# Substitutions in a nanobody against a Nitrosopumilus output domain

The nanobody covered a mostly helical surface of the Nitrosopumilus output domain-containing protein from Nitrososphaerota. This surface had a hydrophobic middle, bordered by several acidic side chains and a few basic ones.

Target sequence: MNLIQLQSSQSVSSNDSRAALVLSIEIVLMRKGGPQYHQVLARLERDYECKIFDCYEHPEFLKSVLQEVYPNDYQRIIDDLIVELDEMATQKEIAEFLNLLR

Starting nanobody: QVQLQESGGGLVQAGDSLRLSCAASGRTSSIYAMGWFRQAPGKEREFVAASGRSSVVTDSVKGRFTISRNNAKNTVYLQMNSLKPEDTAVYYCVALSYSSSGSSNPPSGTVYWGQGTQVTVSS

Co-folded model of the target and the binder:
Amino acid sequence: MNLIQLQSSQSVSSNDSRAALVLSIEIVLMRKGGPQYHQVLARLERDYECKIFDCYEHPEFLKSVLQEVYPNDYQRIIDDLIVELDEMATQKEIAEFLNLLR
Amino acid sequence: QVQLQESGGGLVQAGDSLRLSCAASGRTSSIYAMGWFRQAPGKEREFVAASGRSSVVTDSVKGRFTISRNNAKNTVYLQMNSLKPEDTAVYYCVALSYSSSGSSNPPSGTVYWGQGTQVTVSS
């Protein structure tokens, strides 16, 4: 069934892109420091009722919180995320996500 | 091209420890990060821990769970101490891999998932 195949293909691609992004974001943010990482988690929960895992579907929430917590380091965080993702940063879904963060 | 096999799950009492293992086989030289997600009944899959250039655990398990990696064995471990009933879930291993060189048609990177291992913590 074409619809089932499309859903299956997109679902697998979404979960893969989500895993790559979540793993890379968690690594980069925790490397910056525990206190600010906790601020990101708390603000996402308080302001948007979401976790980093959920921000795959809402990059604007993550952008807003990161710009508040890291006002002077935001661009460096995005650059570090691209480095951590390596080749995966050029995949269509991931590149689109990263463009929304820029 | 990469297969992940989790082990170490089981039924334990609150306060106990468990160590999960995830062994990668196949084209493992291209793996650059490994991690763990978990899914409790009726809940969405959530991030637990990752090991890439550095290691991190999610806030709810900080101080109780530790992730480590043996690159020679292509194995990642999740040490789970002071287990609580709310840690009950299926734990999934995940690996991030570079694309194989010389292949330009498939996506450039690949995510691999294990089949999961059940951890049940009774009170």
């Amino acid at each position: 069934m074409n619809l089932i195949q499309l859903q299956s293909s997109q679902s697998v691609s979404s979960n893969d892109s989500r895993a790559a992004l979540v793993l890379s974001i968690e690594i980069v943010l925790m490397r910056k420091g525990g206190p600010q990482y906790h601020q990101v988690l708390a603000r996402l929960e308080r302001d948007y009722e979401c976790k980093i895992f959920d921000c795959y579907e809402h990059p604007e929430f993550l952008k807003s919180v990161l710009q508040e917590v890291y006002p002077n380091d935001y661009q460096r965080i995005i650059d570090d995320l691209i480095v951590e993702l390596d080749e995966m940063a050029t995949q269509k879904e991931i590149a689109e996500f990263l463009n929304l963060l820029r | 091209q990469v297969q992940l096999q989790e082990s170490g799950g089981g039924l334990v009492q609150a306060g106990d420890s468990l160590r999960l293992s995830c062994a990668a086989s196949g084209r493992t030289s291209s793996i650059y990060a490994m991690g763990w997600f978990r899914q409790a009944p009726g809940k969405e899959r959530e991030f637990v821990a990752a090991s890439g250039r550095s290691s991190v655990v999610t806030d709810s398990v900080k101080g109780r769970f530790t992730i480590s990696r043996n690159n020679a064995k292509n194995t990642v471990y999740l040490q789970m101490n002071s287990l609580k009933p709310e840690d009950t879930a299926v734990y999934y291993c995940v690996a991030l891999s570079y694309s194989s060189s010389g292949s330009s048609n498939p996506p450039s990177g690949t995510v691999y998932w294990g089949q999961g291992t059940q951890v049940t913590v009774s009170s």

Numbering runs sequentially along each chain, without an antibody numbering scheme. The nanobody's framework lay against target A19, V22, L23 and F53, while its CDR loops reached toward I27, M30 and the stretch from E84 to Q91.

Each design was compared with the baseline, the best design up to that point. All structures and outcomes here were predicted computationally, and none was tested experimentally.

## Design 1: S99T + V111L

Predicted affinity was lower with S99T + V111L. In the baseline's CDR3, the S99 backbone hydrogen-bonded to target E87, and V111 rested against target D16. Both substitutions added bulk, which may have crowded the loop, but the variant had no reliable pose to confirm this.

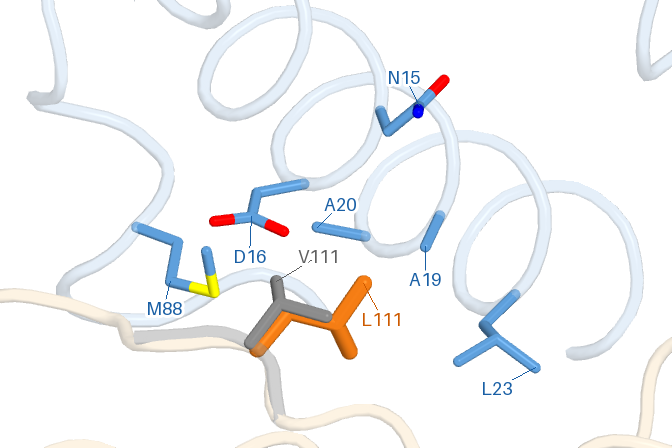
V111L overlaid on the baseline pose near target D16 and A19, with the old side chain gray, the new one orange and target residues blue. Only one of the repeated predictions is pictured each time, with dashes for its possible hydrogen bonds; only those that persist from model to model count as bonds in the text.

## Design 2: Y32S + L96I

Y32S + L96I left computed binding about the same, so the baseline stayed. Y32 in CDR1 had hydrogen-bonded to the target's L85 backbone and touched M88, while L96 in CDR3 lay against target A20, L23 and M88. Serine has much less reach, and isoleucine branches differently. With the new pose uncertain, the contacts did not explain this tolerance.

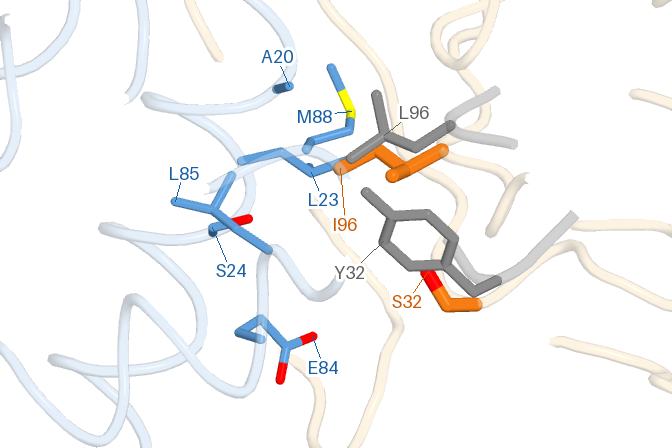
Y32S and L96I with target A20, L23, L85 and M88.

## Design 3: Y98F + S108G

The CDR3 pair Y98F + S108G made little difference to predicted affinity and was not kept. Y98 had hydrogen-bonded to target D86, and S108 had only grazed target E87 and Q91. Losing both hydroxyls suggested that neither was essential, although the variant could not be placed reliably.

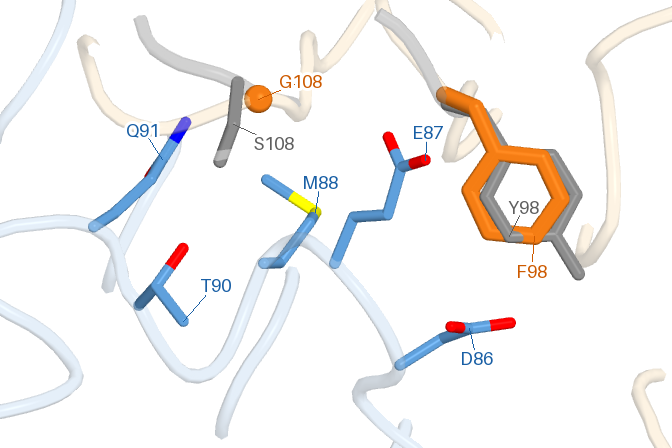
Y98F and S108G with target D86, E87 and Q91.

## Design 4: S99M + V111Y

Computed binding went down with S99M + V111Y. Much larger side chains replaced the serine beside target E87 and the valine beside target D16. No dependable pose emerged, and crowding was again plausible, though either position could have been responsible.

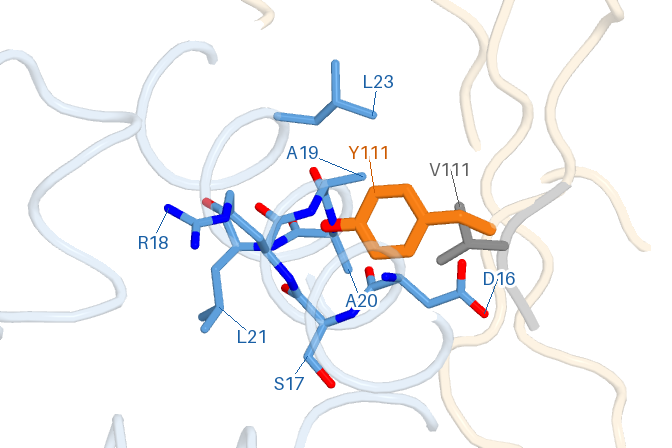
V111Y overlaid on the baseline pose near target D16, A19 and A20.

## Design 5: G109L + V111T

G109L + V111T was predicted to weaken binding. The backbone of G109 in CDR3 had hydrogen-bonded to target Q91, and leucine may have restricted a bend that glycine allowed. Threonine kept valine's size beside target D16 but added polarity. The variant's contacts could not be established.

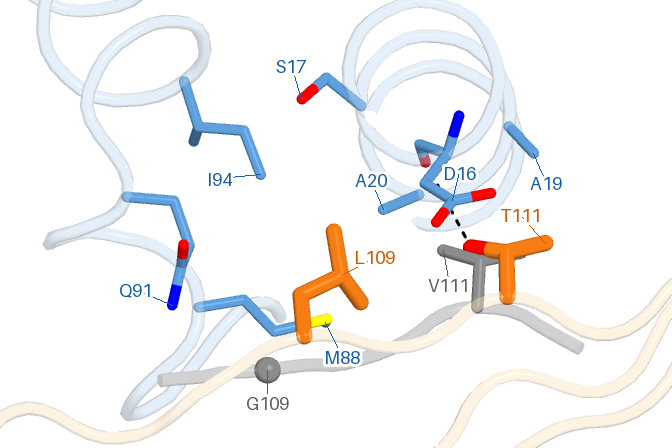
G109L and V111T with target D16, M88 and Q91.

## Design 6: S54A + D59E

With S54A + D59E, predicted affinity was higher, and this CDR2 variant became the baseline. S54 had brushed target I27 and R31, whereas alanine brushed only I27. E59 kept the aspartate's hydrogen bond to target H38 and its contact with L41, but no longer packed against H38. Alanine may have suited its nonpolar neighbor, and glutamate offered more reach, but these small contact changes did not clearly explain the gain.

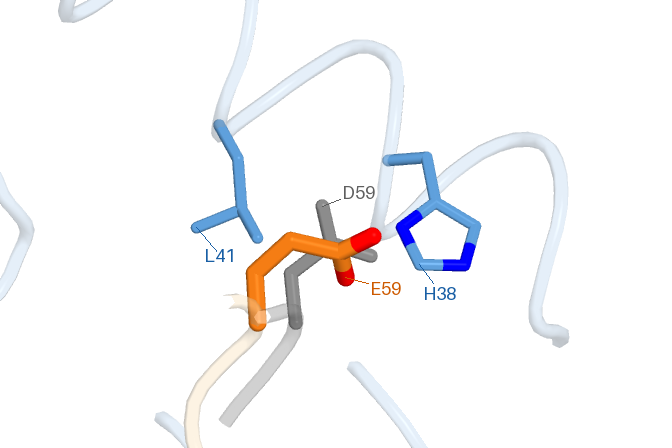
D59E with target H38 and L41.

## Design 7: Y32Q + R53V + S100D

Computed binding fell sharply with Y32Q + R53V + S100D. Valine could not reproduce the salt bridge from R53 in CDR2 to target E84, and glutamine replaced the tyrosine that bonded to the target's L85 backbone. S100 had no steady contact, but aspartate added negative charge to a loop near acidic target residues. Without a trustworthy pose, these remained possible causes.

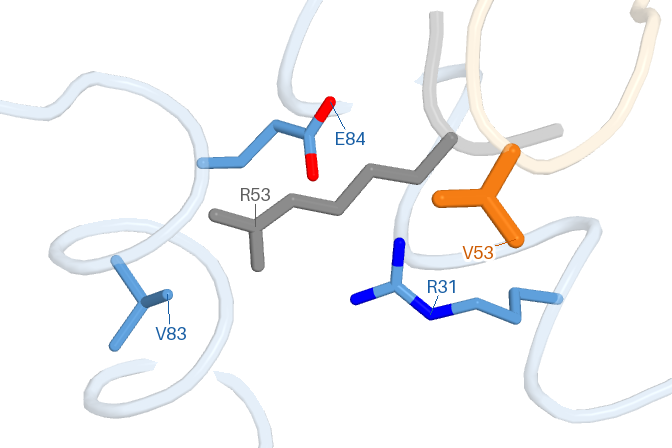
R53V overlaid on the baseline pose near target R31 and E84.

## Design 8: S55Y + G109H

S55Y + G109H was predicted to weaken binding greatly. S55 in CDR2 had just reached target M30, and G109 had bonded through its backbone to target Q91. Rings at these formerly small positions may not have fitted, but the model found no convincing pose.

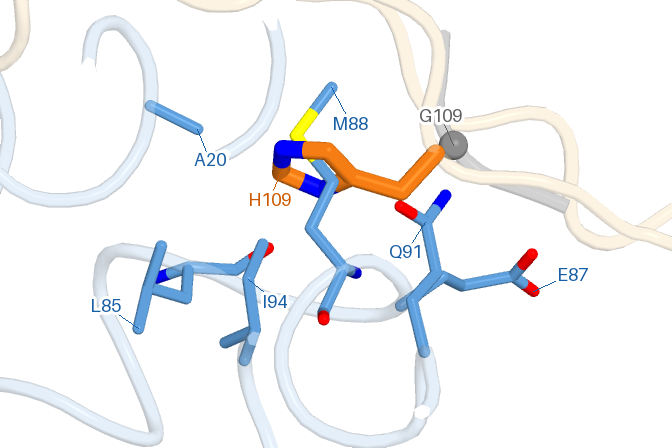
G109H overlaid on the baseline pose near target M88 and Q91.

## Design 9: Y32F + S101A + G109I

Predicted affinity was much lower for Y32F + S101A + G109I. Phenylalanine lacked the hydroxyl that could bond to the target's L85 backbone, while S101 had no steady contact to lose. The new pose was unresolved. Leucine, histidine and isoleucine at 109 had now all accompanied losses, suggesting little room beside target Q91, although none was tested alone.

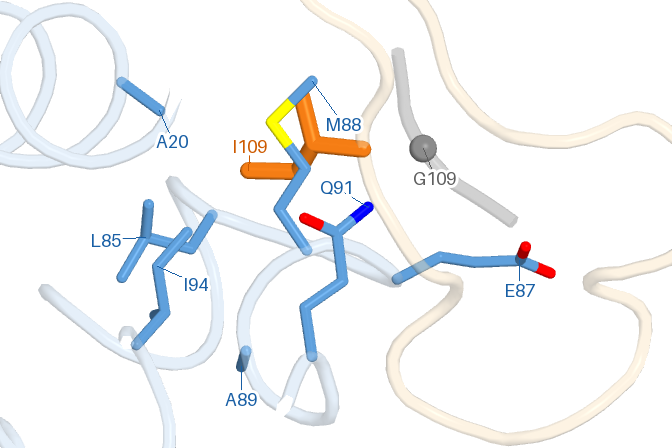
G109I overlaid on the baseline pose near target M88 and Q91.

## Design 10: Y32R + A50V + T110L

Computed binding rose greatly with Y32R + A50V + T110L, which became the baseline. R32 hydrogen-bonded to the target backbone at both E84 and L85, where tyrosine had bonded only to L85. Arginine's long, positive side chain plausibly suited this acidic edge.

In CDR2, V50 kept alanine's contacts with target L23 and I27 while offering more hydrophobic surface. In CDR3, L110 settled against target M88, which threonine had hardly touched. Binder A54 also gained packing against target I27 and M30. No single substitution could be credited.

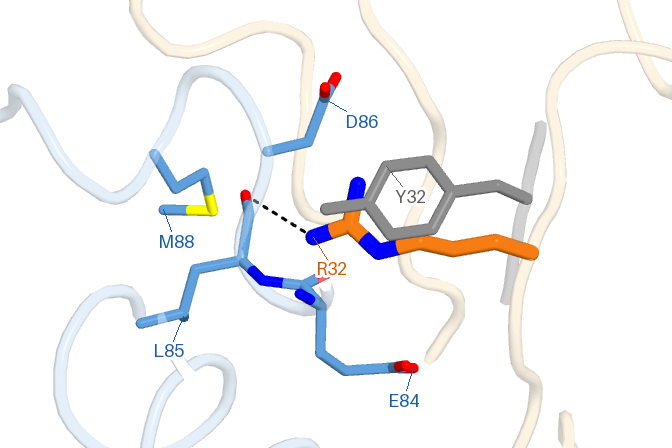
Y32R with target E84, L85, D86 and M88.

## Design 11: R53W + S99W

R53W + S99W gave a far lower predicted affinity. In the new baseline, R53 lay against target R31 and made a backbone hydrogen bond with it despite their like charges, while S99 hydrogen-bonded to target E87. Rigid, bulky tryptophans may have fitted these polar sites poorly, though no secure pose was obtained.

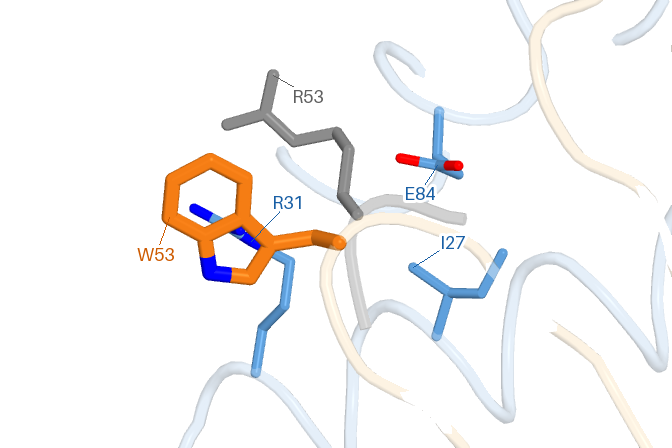
R53W overlaid on the baseline pose near target I27, R31 and E84.

## Design 12: V56K + V57L

Computed binding dropped steeply with V56K + V57L in CDR2. V56 had nestled against target E26, M30 and Y37, while V57 only skimmed Y37. Lysine might have paired with E26, but it replaced a compact hydrophobic side chain with a long, charged one. The variant's placement was too uncertain to show what happened.

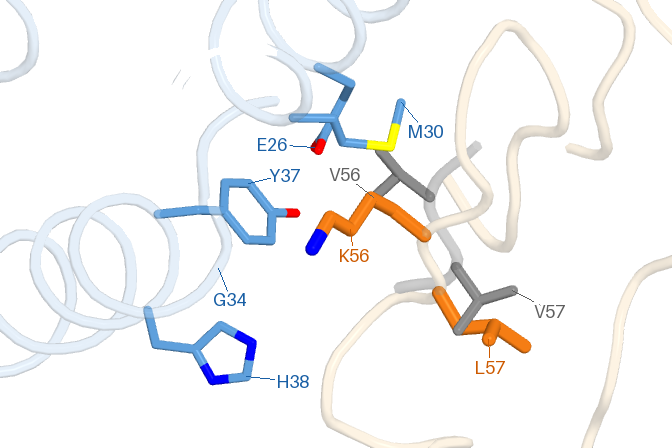
V56K and V57L with target E26, M30 and Y37.

## Design 13: R32M + R53Q + S103Y

R32M + R53Q + S103Y was predicted to weaken binding severely. Methionine could not donate arginine's hydrogen bonds to the target's E84 and L85 backbone, and it scarcely touched E84. Q53 still hydrogen-bonded to target R31, while position 103 had no steady contact before or after. Binder E46 also lost a salt bridge to target K51, and binder A54 stopped packing on target I27, suggesting a wider shift.

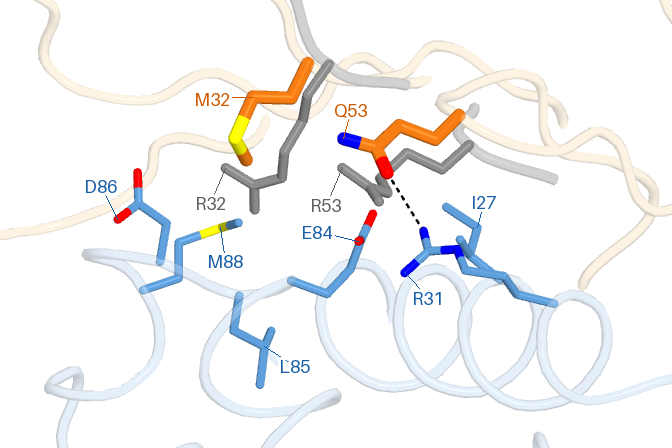
R32M and R53Q with target R31, E84 and L85.

## Design 14: A54I + S99N + V111Y

For A54I + S99N + V111Y, predicted affinity was far lower. A54 had fitted against target I27 and M30, S99 had bonded to target E87, and V111 had touched target D16 and M88. Each substitution enlarged a side chain already in contact, so crowding was a reasonable inference, with no reliable pose to test it.

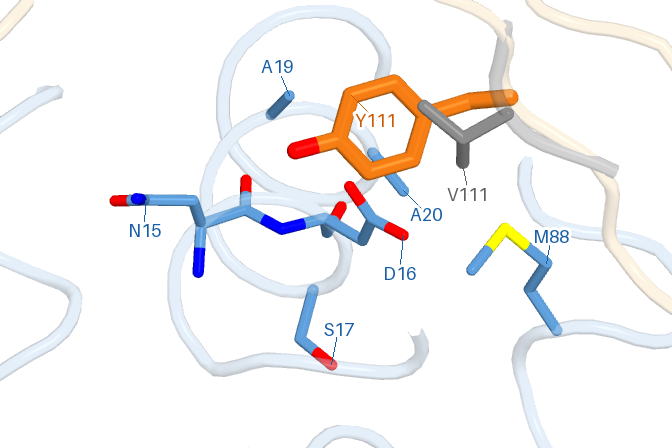
V111Y overlaid on the baseline pose near target D16, A20 and M88.

## Design 15: R53Q + V56E + S103V

Computed binding went far down with R53Q + V56E + S103V. E56 kept valine's contact with target M30 but lost E26 and Y37, perhaps because E26 repelled it. With the lysine result, this suggested a preference for an uncharged residue. Q53 again bonded to target R31, and V103 made no steady contact. Binder R32 gained a salt bridge to target E84 but lost its bond to L85, and binder A54 lost target I27.

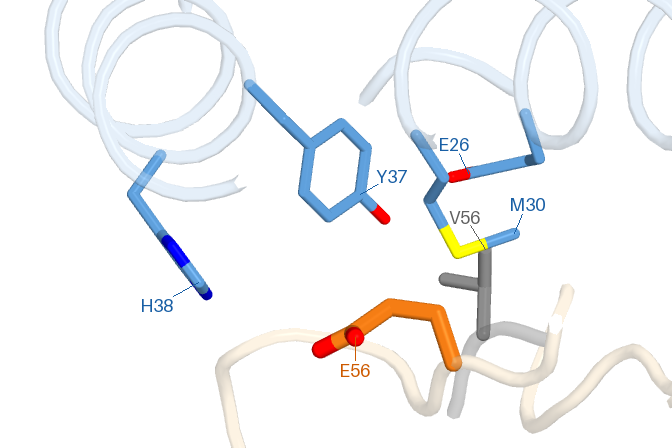
V56E with target E26, M30 and Y37.

## Design 16: V50A + S108R

V50A + S108R lowered predicted affinity greatly. Restoring alanine kept the contact with target I27 but lost L23, consistent with valine filling that space better. R108 only grazed target E87 and Q91, where serine had no steady contact. Binder R32 gained packing on target E84 but lost its L85 bond, and binder A54 again lost target I27. The accompanying S108R prevented assigning the loss to position 50 alone.

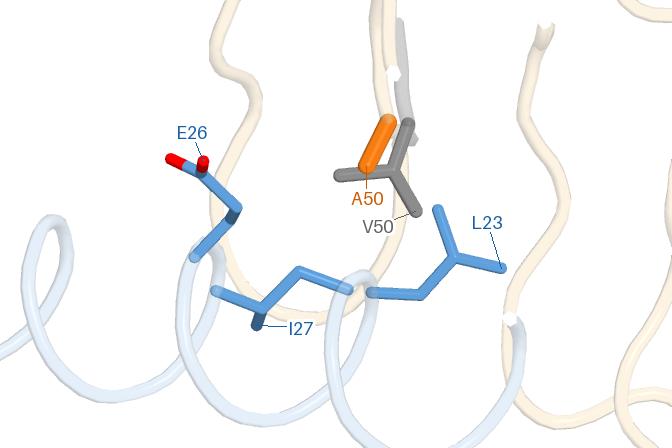
V50A with target L23, E26 and I27.

## Design 17: S55T + Y112S

S55T + Y112S was predicted to strengthen binding and became the baseline. Threonine, like serine, only brushed target M30, and position 112 in CDR3 had no steady contact in either form. Elsewhere, binder E59 gained packing against target L41, while binder K62 lost packing against target H38. The contacts offered no clear explanation, and an effect on loop shape was only a possibility.

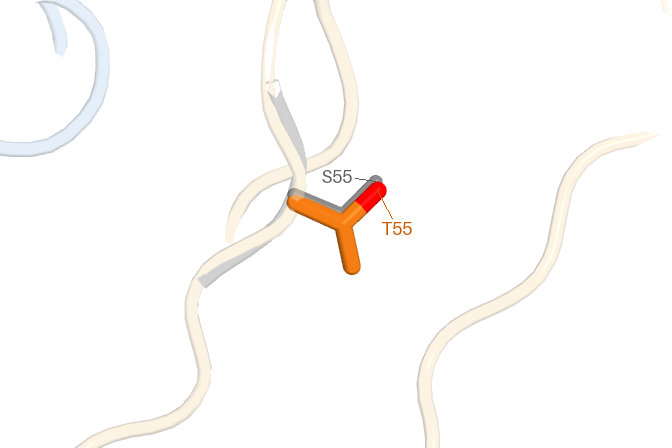
Close-up of S55T, with no target residue near enough to be drawn.

## Design 18: T55F + P106S

Computed binding went down with T55F + P106S. Phenylalanine made no more than threonine's glancing contact with target M30, and position 106 in CDR3 still had no steady contact. Binder R32 lost packing on target L85, and binder S99 lost its hydrogen bond to target E87. Removing proline may have loosened the loop, though the ring at 55 could also have contributed.

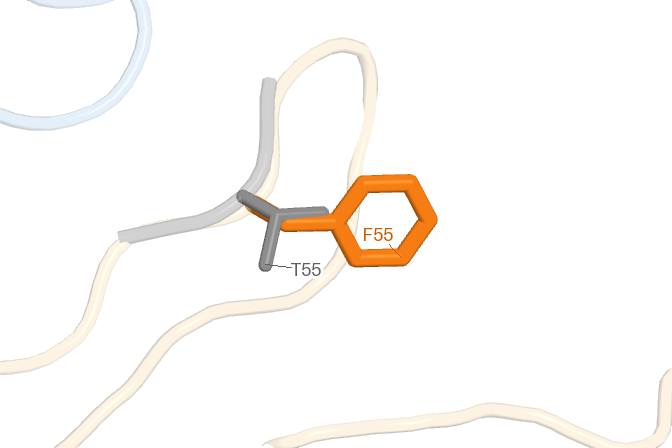
Close-up of T55F, with no target residue near enough to be drawn.

## The final design

Design 17 was the best overall, carrying Y32R + A50V + S54A + S55T + D59E + T110L + Y112S. Its predicted affinity was far higher than that of the starting nanobody, and its interface was modelled with confidence.

Final nanobody: QVQLQESGGGLVQAGDSLRLSCAASGRTSSIRAMGWFRQAPGKEREFVAVSGRATVVTESVKGRFTISRNNAKNTVYLQMNSLKPEDTAVYYCVALSYSSSGSSNPPSGLVSWGQGTQVTVSS

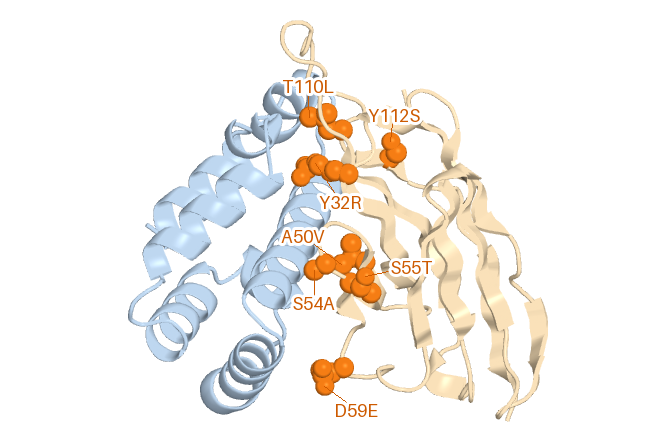
The final complex, with the target pale blue, the nanobody pale orange and side chains that differ from the start as orange spheres.

## What this target wants from a binder

The predictions favored close hydrophobic packing across the middle of the site. Binder F37, F47, V50, V94 and L96 surrounded target L23, a small A54 and an uncharged V56 met target M30, and L110 and V111 covered target M88. The framework contacts were never varied, so their support was structural only.

At the rim, the predictions favored polar partners: a long, positive hydrogen-bond donor at binder 32 for the target's E84 and L85 backbone, and arginine at 53 for the E84 side chain. Binder E46 paired with target K51, E59 and K62 with target H38, S99 with target E87, and W113 with target D16.

Computed binding went down in designs that enlarged binder 99, 109 or 111, placed a ring at 55 or a charge at 56, or replaced R53. Because substitutions always came in groups, these are patterns to avoid with some caution, and the cost of any one change remains unknown.